Biochemist: The target is a Cupin 2 domain-containing protein from Marinobacterium, possibly just one domain of it: MTQVNNLLTNLPDASTAEVFEALAGAKGVEIERIVSHGQSSPEIGWCEQDRNEWVMVLRGAARIDFDATEDAGLGKSAELREGDSLNIPAGCRHRVGWTTPDFPTVWLAVHYPADQDPFGEAS

The starting nanobody is: QVQLVESGGGLVQAGASLRLSCAASGSIDDNRIYSVGWYRQAPGKQRELVAAIKVAWRSINYADSVKGRFTISRDRAKNMVYLQMNSLKPEDTAVYYCNFRLRILLYYEDSWGQGTQVTVSS

Backbone model:
Amino acid sequence: MTQVNNLLTNLPDASTAEVFEALAGAKGVEIERIVSHGQSSPEIGWCEQDRNEWVMVLRGAARIDFDATEDAGLGKSAELREGDSLNIPAGCRHRVGWTTPDFPTVWLAVHYPADQDPFGEAS
Amino acid sequence: QVQLVESGGGLVQAGASLRLSCAASGSIDDNRIYSVGWYRQAPGKQRELVAAIKVAWRSINYADSVKGRFTISRDRAKNMVYLQMNSLKPEDTAVYYCNFRLRILLYYEDSWGQGTQVTVSS
Repeated sequence: MTQVNNLLTNLPDASTAEVFEALAGAKGVEIERIVSHGQSSPEIGWCEQDRNEWVMVLRGAARIDFDATEDAGLGKSAELREGDSLNIPAGCRHRVGWTTPDFPTVWLAVHYPADQDPFGEAS
Repeated sequence: QVQLVESGGGLVQAGASLRLSCAASGSIDDNRIYSVGWYRQAPGKQRELVAAIKVAWRSINYADSVKGRFTISRDRAKNMVYLQMNSLKPEDTAVYYCNFRLRILLYYEDSWGQGTQVTVSS
């Protein structure tokens, strides 16, 4: 049975490591909650992946950094606060530069196929 | 970090079976595991997925070329991942690599074994 879930209540303890929870998904689409508490990407290297990743900060604060040597037009970084969202295109080199250590940061993340519009193709 | 050691490869005749094993050691947090699986690489070709268990999504993906012949399984308690390979064909000849893919915030980190050679003679 479908039931109402609140992503901001009963948060897992992320004080020592991020916590990931699969929420929903189908055929190339994966929706998950991520809880951070001061973690950031490793200092060495950039992240990139085969799918688009749309993210939203539901609570907390974070900064996503982009590889400035890329010809992507995304700038050097994006600061995200509660309610802010960002689409990270497939192949875009990025890292999480910072998440606030003061309280948990709760992310909603959606991975979806690289050859689709964020709103999906009209069927 | 996760360290992976494959075993079970060898030279066999077409139609035979092999079972590959992957022993995982180090700091393993199931909450961070996105997938565990097997990839293979034949000479002159790119590494390709053979089979993977998406742990958090509770699903298993197989390459079309191995469906019905290969079975992936995991023993969480022993930190082992297995690939049962039945009805082997010469086209299955490759180095087989165990992979653990971990979620690290907004990306994945792959750990790979050193590989085990599987050779299937006609």

How does it sit?

Structural biologist: Every structure and binding verdict here is computed, not measured. Numbering runs sequentially along each chain. In CDR1, the binder's N31 hydrogen-bonds to the backbone of target E18, and Y34 to target E30. In CDR2, K54 forms a salt bridge with that E30, while W57 lies across target A22, A24, E30 and I31. CDR3 supplies R103, L105, L106, Y107 and Y108, which reach target residues including F20, E32, V96, P42 and R51.

Biochemist: Is the binder's A56→R variant worth synthesizing for tighter binding?

Structural biologist: Probably not; predicted binding looks unchanged. This CDR2 alanine only grazes target A22, whereas arginine reaches target F20 and pairs with E32. Binder L105 and Y108 also gain contacts, but W57 loses target I31. An attractive new salt bridge doesn't guarantee a net gain, and the starting design remains the current lead.

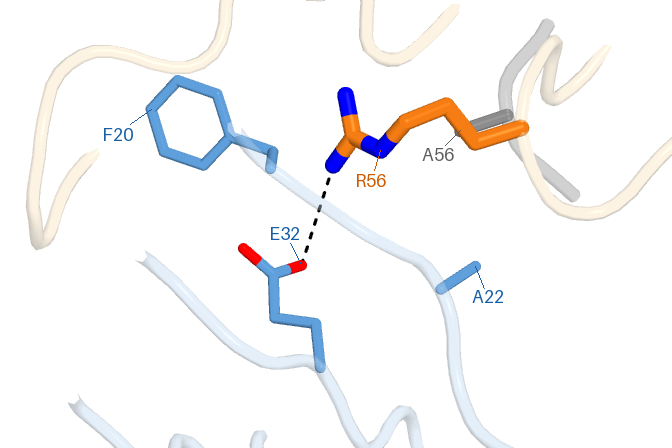
A56→R with target F20, A22 and E32, showing the old side chain in gray, the new in orange and target residues in blue. These views use one predicted model apiece and draw its polar contacts as dashes; the text counts only contacts that most of the models share.

Biochemist: Could Y34→N/L106→V cost the binder some grip?

Structural biologist: Yes, the predicted grip loosens sharply, with no reliable placement on the target. Y34 normally hydrogen-bonds to target E30, and L106 nestles among target E53, I64, V96 and W107. Both replacements are shorter and may fall short of those partners, but I can't divide the blame.

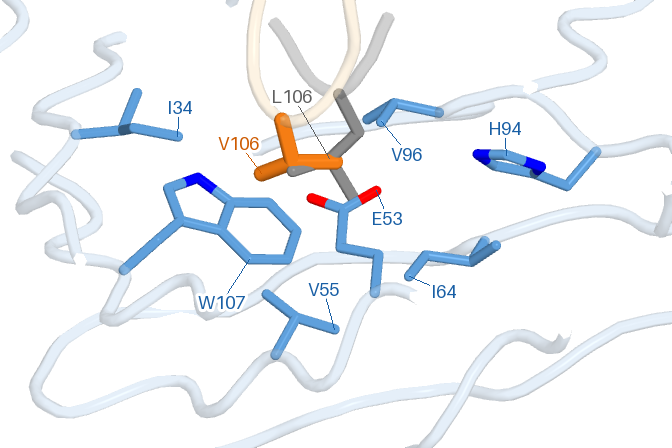
L106→V with target V55, I64, V96 and W107.

Biochemist: How would binding shift with R103→H/L105→F?

Structural biologist: It is predicted to weaken, and the pose becomes uncertain. R103 rests against target F20 and pairs with E32; histidine is shorter and mostly uncharged. Phenylalanine adds bulk where L105 meets target E18, S40 and V96. Either could matter.

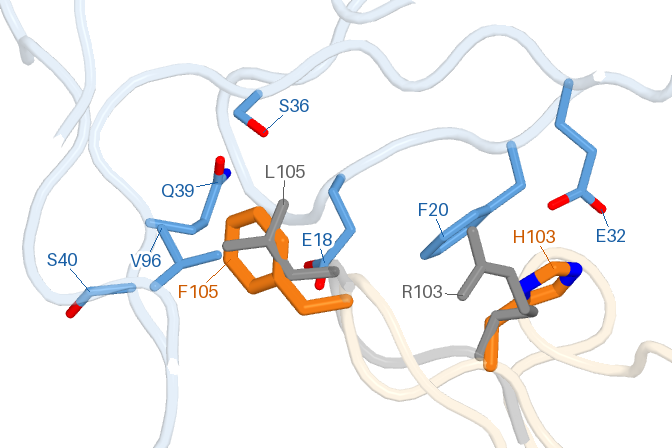
R103→H/L105→F with target E18, F20, E32 and V96.

Biochemist: What's R103→G/Y108→H likely to do?

Structural biologist: Greatly diminish predicted binding, leaving no trustworthy pose. Glycine has no side chain to pair with target E32 and makes CDR3 more flexible. Histidine may not reach target R51, the tyrosine's hydrogen-bond partner. Their effects can't be separated.

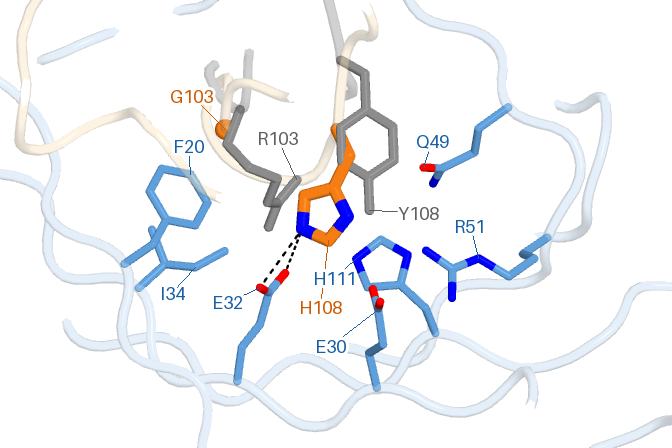
R103→G/Y108→H with target F20, E32 and R51.

Biochemist: Would W57→V be worth making?

Structural biologist: No, it is predicted to bind far worse. The tryptophan covers target A22, A24, E30 and I31, and with valine the binder has no dependable docking position. This single substitution suggests that hydrophobicity isn't enough: such a shallow patch seems to need a broad ring.

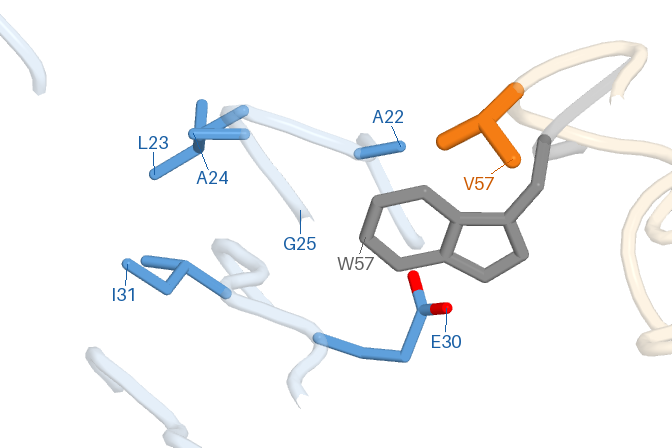
W57→V with target A22, A24, E30 and I31.

Biochemist: Might W57→K/L106→M loosen the hold?

Structural biologist: Yes, the predicted hold is much weaker, and the orientation is unresolved. Lysine could in principle pair with target E30, but it lacks tryptophan's flat face. Methionine keeps position 106 hydrophobic while changing its shape. Losing the ring could be explanation enough, so we learn little about methionine.

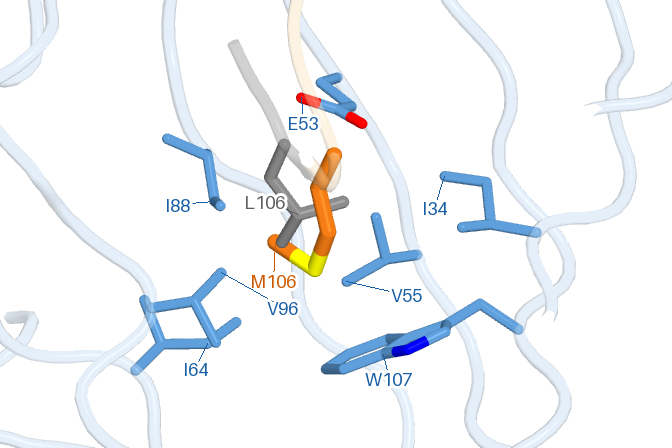
L106→M with target V55, I64, V96 and W107.

Biochemist: How would binding respond to L105→F alone?

Structural biologist: It is expected to weaken, though a pose survives. The backbone hydrogen bond to target E18 stays, but the ring leaves V96 and lies along target Q39, S40 and S41. Trading a hydrophobic partner for polar ones plausibly explains the cost. The comparison also suggests that R103→H helped unsettle the pose earlier.

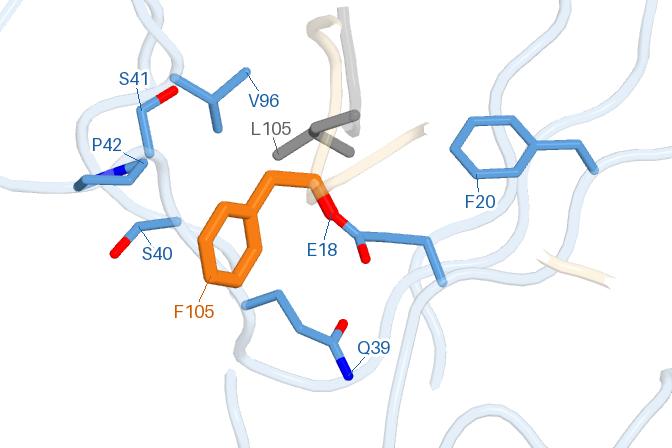
L105→F with target E18, Q39, S40, S41 and V96.

Biochemist: What should I expect from W57→V/L106→N?

Structural biologist: Much weaker predicted binding, with no credible pose. Asparagine brings a polar amide to the site lined by target I64, V96 and W107, which looks unfavorable. But W57→V is already predicted to be very damaging alone, so asparagine's own cost is unknown.

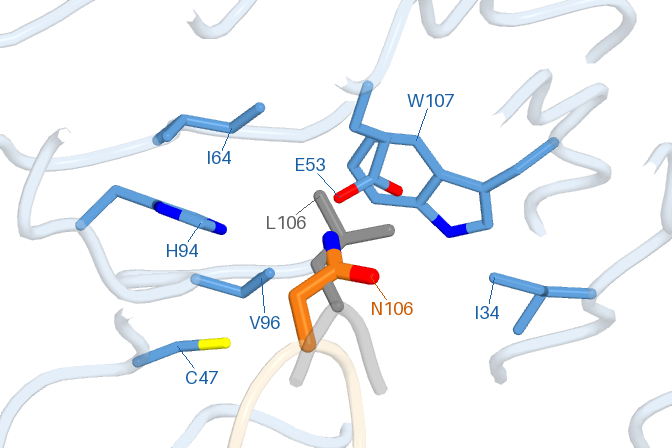
L106→N with target I64, V96 and W107.

Biochemist: Is Y107→L worth synthesizing?

Structural biologist: Probably not; binding is predicted to stay about level. The binder's tyrosine leans on target P42 and C47. Leucine keeps C47 and picks up target H94 and R95, while binder I104 takes over P42. Binder N31 and L105 gain contacts too, but L106 loses its backbone hydrogen bond to H94. These trades may cancel, and the current lead stays.

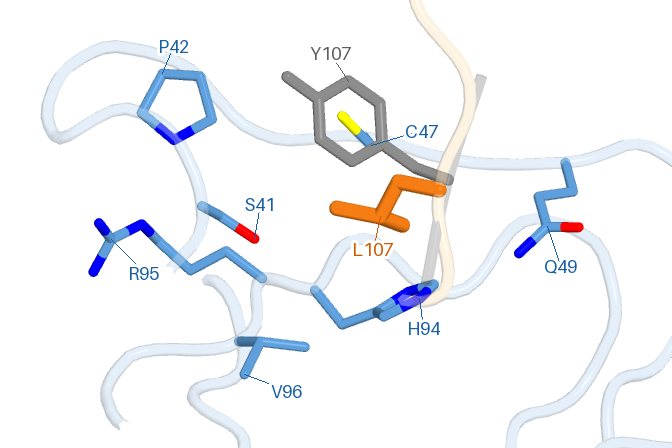
Y107→L with target P42, C47, H94 and R95.

Biochemist: Could I104→Y cost some grip?

Structural biologist: No, the predicted grip tightens, making this the current lead. The isoleucine only brushes target E18, F20 and P42, and tyrosine just skims E18 and F20. Elsewhere, binder Y108 gains contact with target H111, and L106 loses E53. CDR3 may settle differently, but the contacts don't clearly explain the gain.

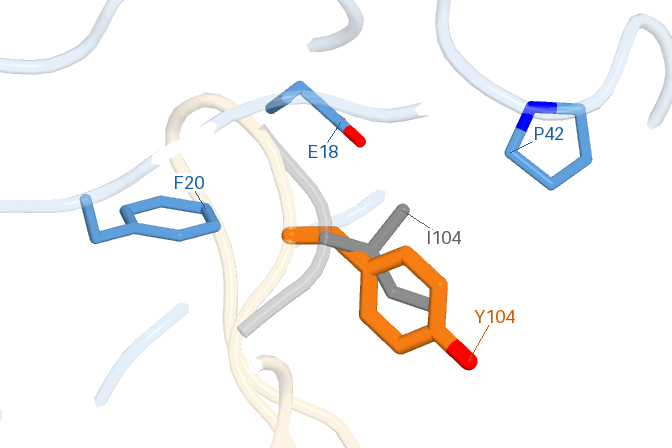
I104→Y with target E18, F20 and P42.

Biochemist: How would binding shift if that design took on R103→I/Y108→N?

Structural biologist: Modelled binding weakens severely, and no pose is convincing. Isoleucine could offer target F20 a hydrophobic surface, but cannot pair with E32. Asparagine is much smaller than Y108, which now touches target Q49 and H111 and hydrogen-bonds to R51. Either loss could contribute.

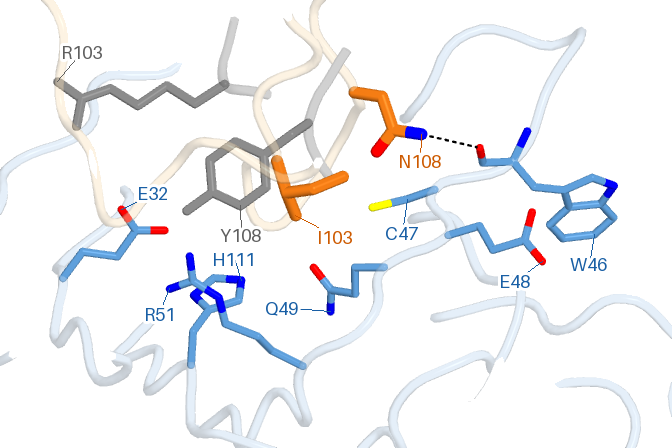
R103→I/Y108→N with target E32, Q49, R51 and H111.

Biochemist: What's A56→R/Y107→R likely to do?

Structural biologist: Enhance predicted binding, so both substitutions join I104→Y in the current lead. R56 again meets target F20 and E32, while R107 keeps the tyrosine's contacts with P42 and C47. Binder R103 adds a salt bridge to target E53, L106 reaches V55, and Y108 switches its hydrogen bond from R51 to H111. Extra positive charge plausibly suits this acidic surface. Still, A56→R made little difference on the starting design and Y107→R isn't tested alone, so neither gets individual credit.

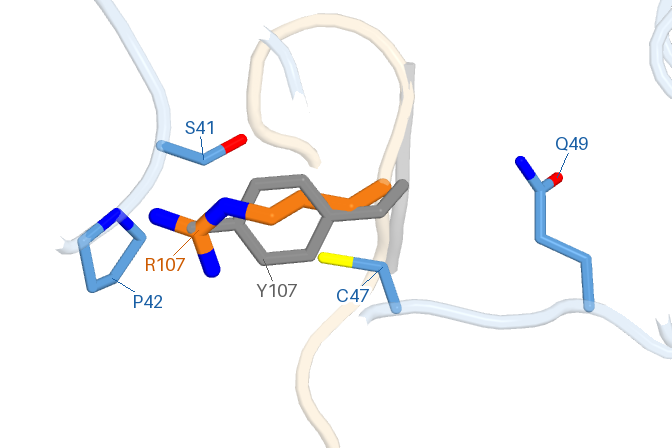
Y107→R with target S41, P42, C47 and Q49.

Biochemist: Does L105→Q merit synthesis?

Structural biologist: No, its predicted binding is weaker. In the current lead, the leucine touches target E18, I34, V96 and W107. Glutamine keeps E18 and V96 and adds hydrogen bonds to target S36, W107 and the Q39 backbone, but gives up I34. Elsewhere, binder N31 gains a hydrogen bond and Y34 loses one. I infer that the new bonds don't repay the cost of stripping water from the amide and losing hydrophobic contact.

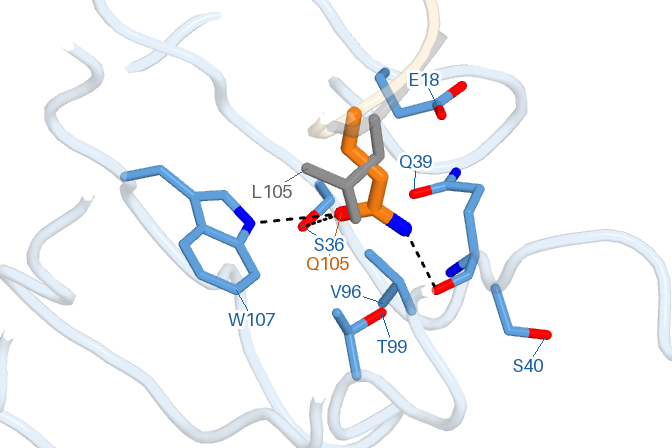
L105→Q with target E18, S36, Q39, V96 and W107.

Biochemist: Could D29→S weaken the grip?

Structural biologist: No, it is predicted to tighten, so serine goes into the current lead. Neither residue at this CDR1 position makes a lasting contact with the target. Removing a negative charge may ease long-range repulsion, or alter the loop's shape, but the contacts can't tell us.

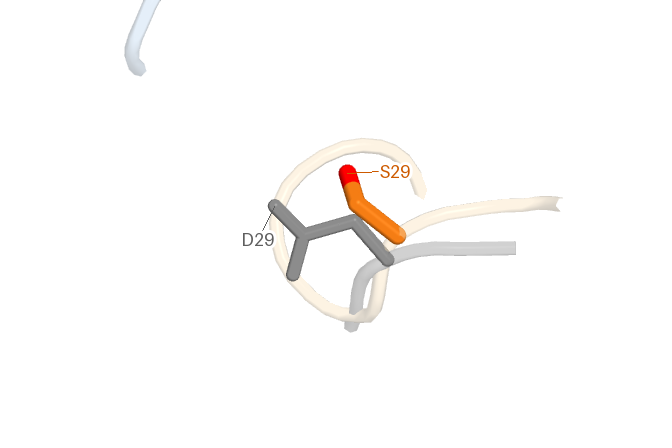
D29→S, with no target residue near enough to draw.

Biochemist: How would binding change with R103→P?

Structural biologist: It is expected to weaken drastically, with no well-defined pose. The arginine now lies against target F20 and bridges both E32 and E53. Proline can't make those salt bridges and also constrains the backbone, so charge and loop shape may both matter.

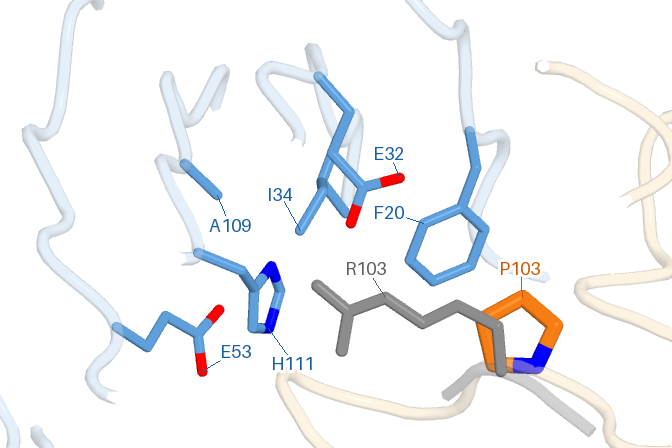
R103→P with target F20, E32 and E53.

Biochemist: Which design comes out best overall?

Structural biologist: The D29→S/A56→R/I104→Y/Y107→R candidate, with a confidently modelled interface and far better predicted binding than the start: QVQLVESGGGLVQAGASLRLSCAASGSISDNRIYSVGWYRQAPGKQRELVAAIKVRWRSINYADSVKGRFTISRDRAKNMVYLQMNSLKPEDTAVYYCNFRLRYLLRYEDSWGQGTQVTVSS

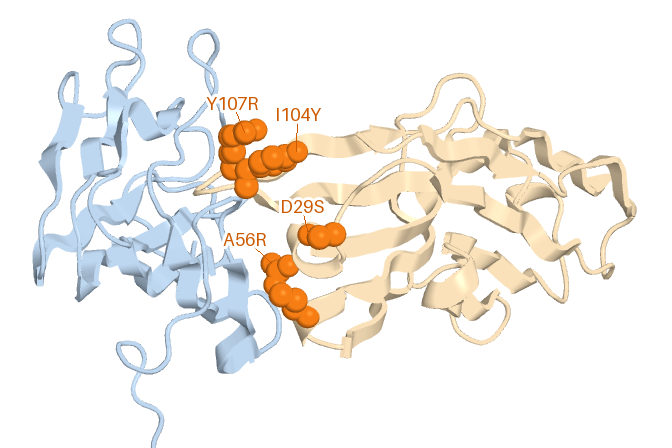
The whole final complex, with the target pale blue, the binder pale orange and side chains that differ from the start as orange spheres.

Biochemist: So what does this target want from a binder?

Structural biologist: The predictions favor positive side chains facing its glutamates: binder R103 at E32 and E53, R56 at E32, K54 at E30 and R32 at E18. They favor W57's broad ring over target A22 and A24, and leucine at binder 105, against target I34, V96 and W107. L106 fills the neighboring hydrophobic site, while Y34 and Y108 add hydrogen bonds, though those positions change only in paired substitutions. Binder position 107 is more forgiving, and Y104 and S29 are favored for unclear reasons.

The predictions argue against giving up W57 or R103, or putting a bulky ring or polar amide at 105, even when it offers new contacts.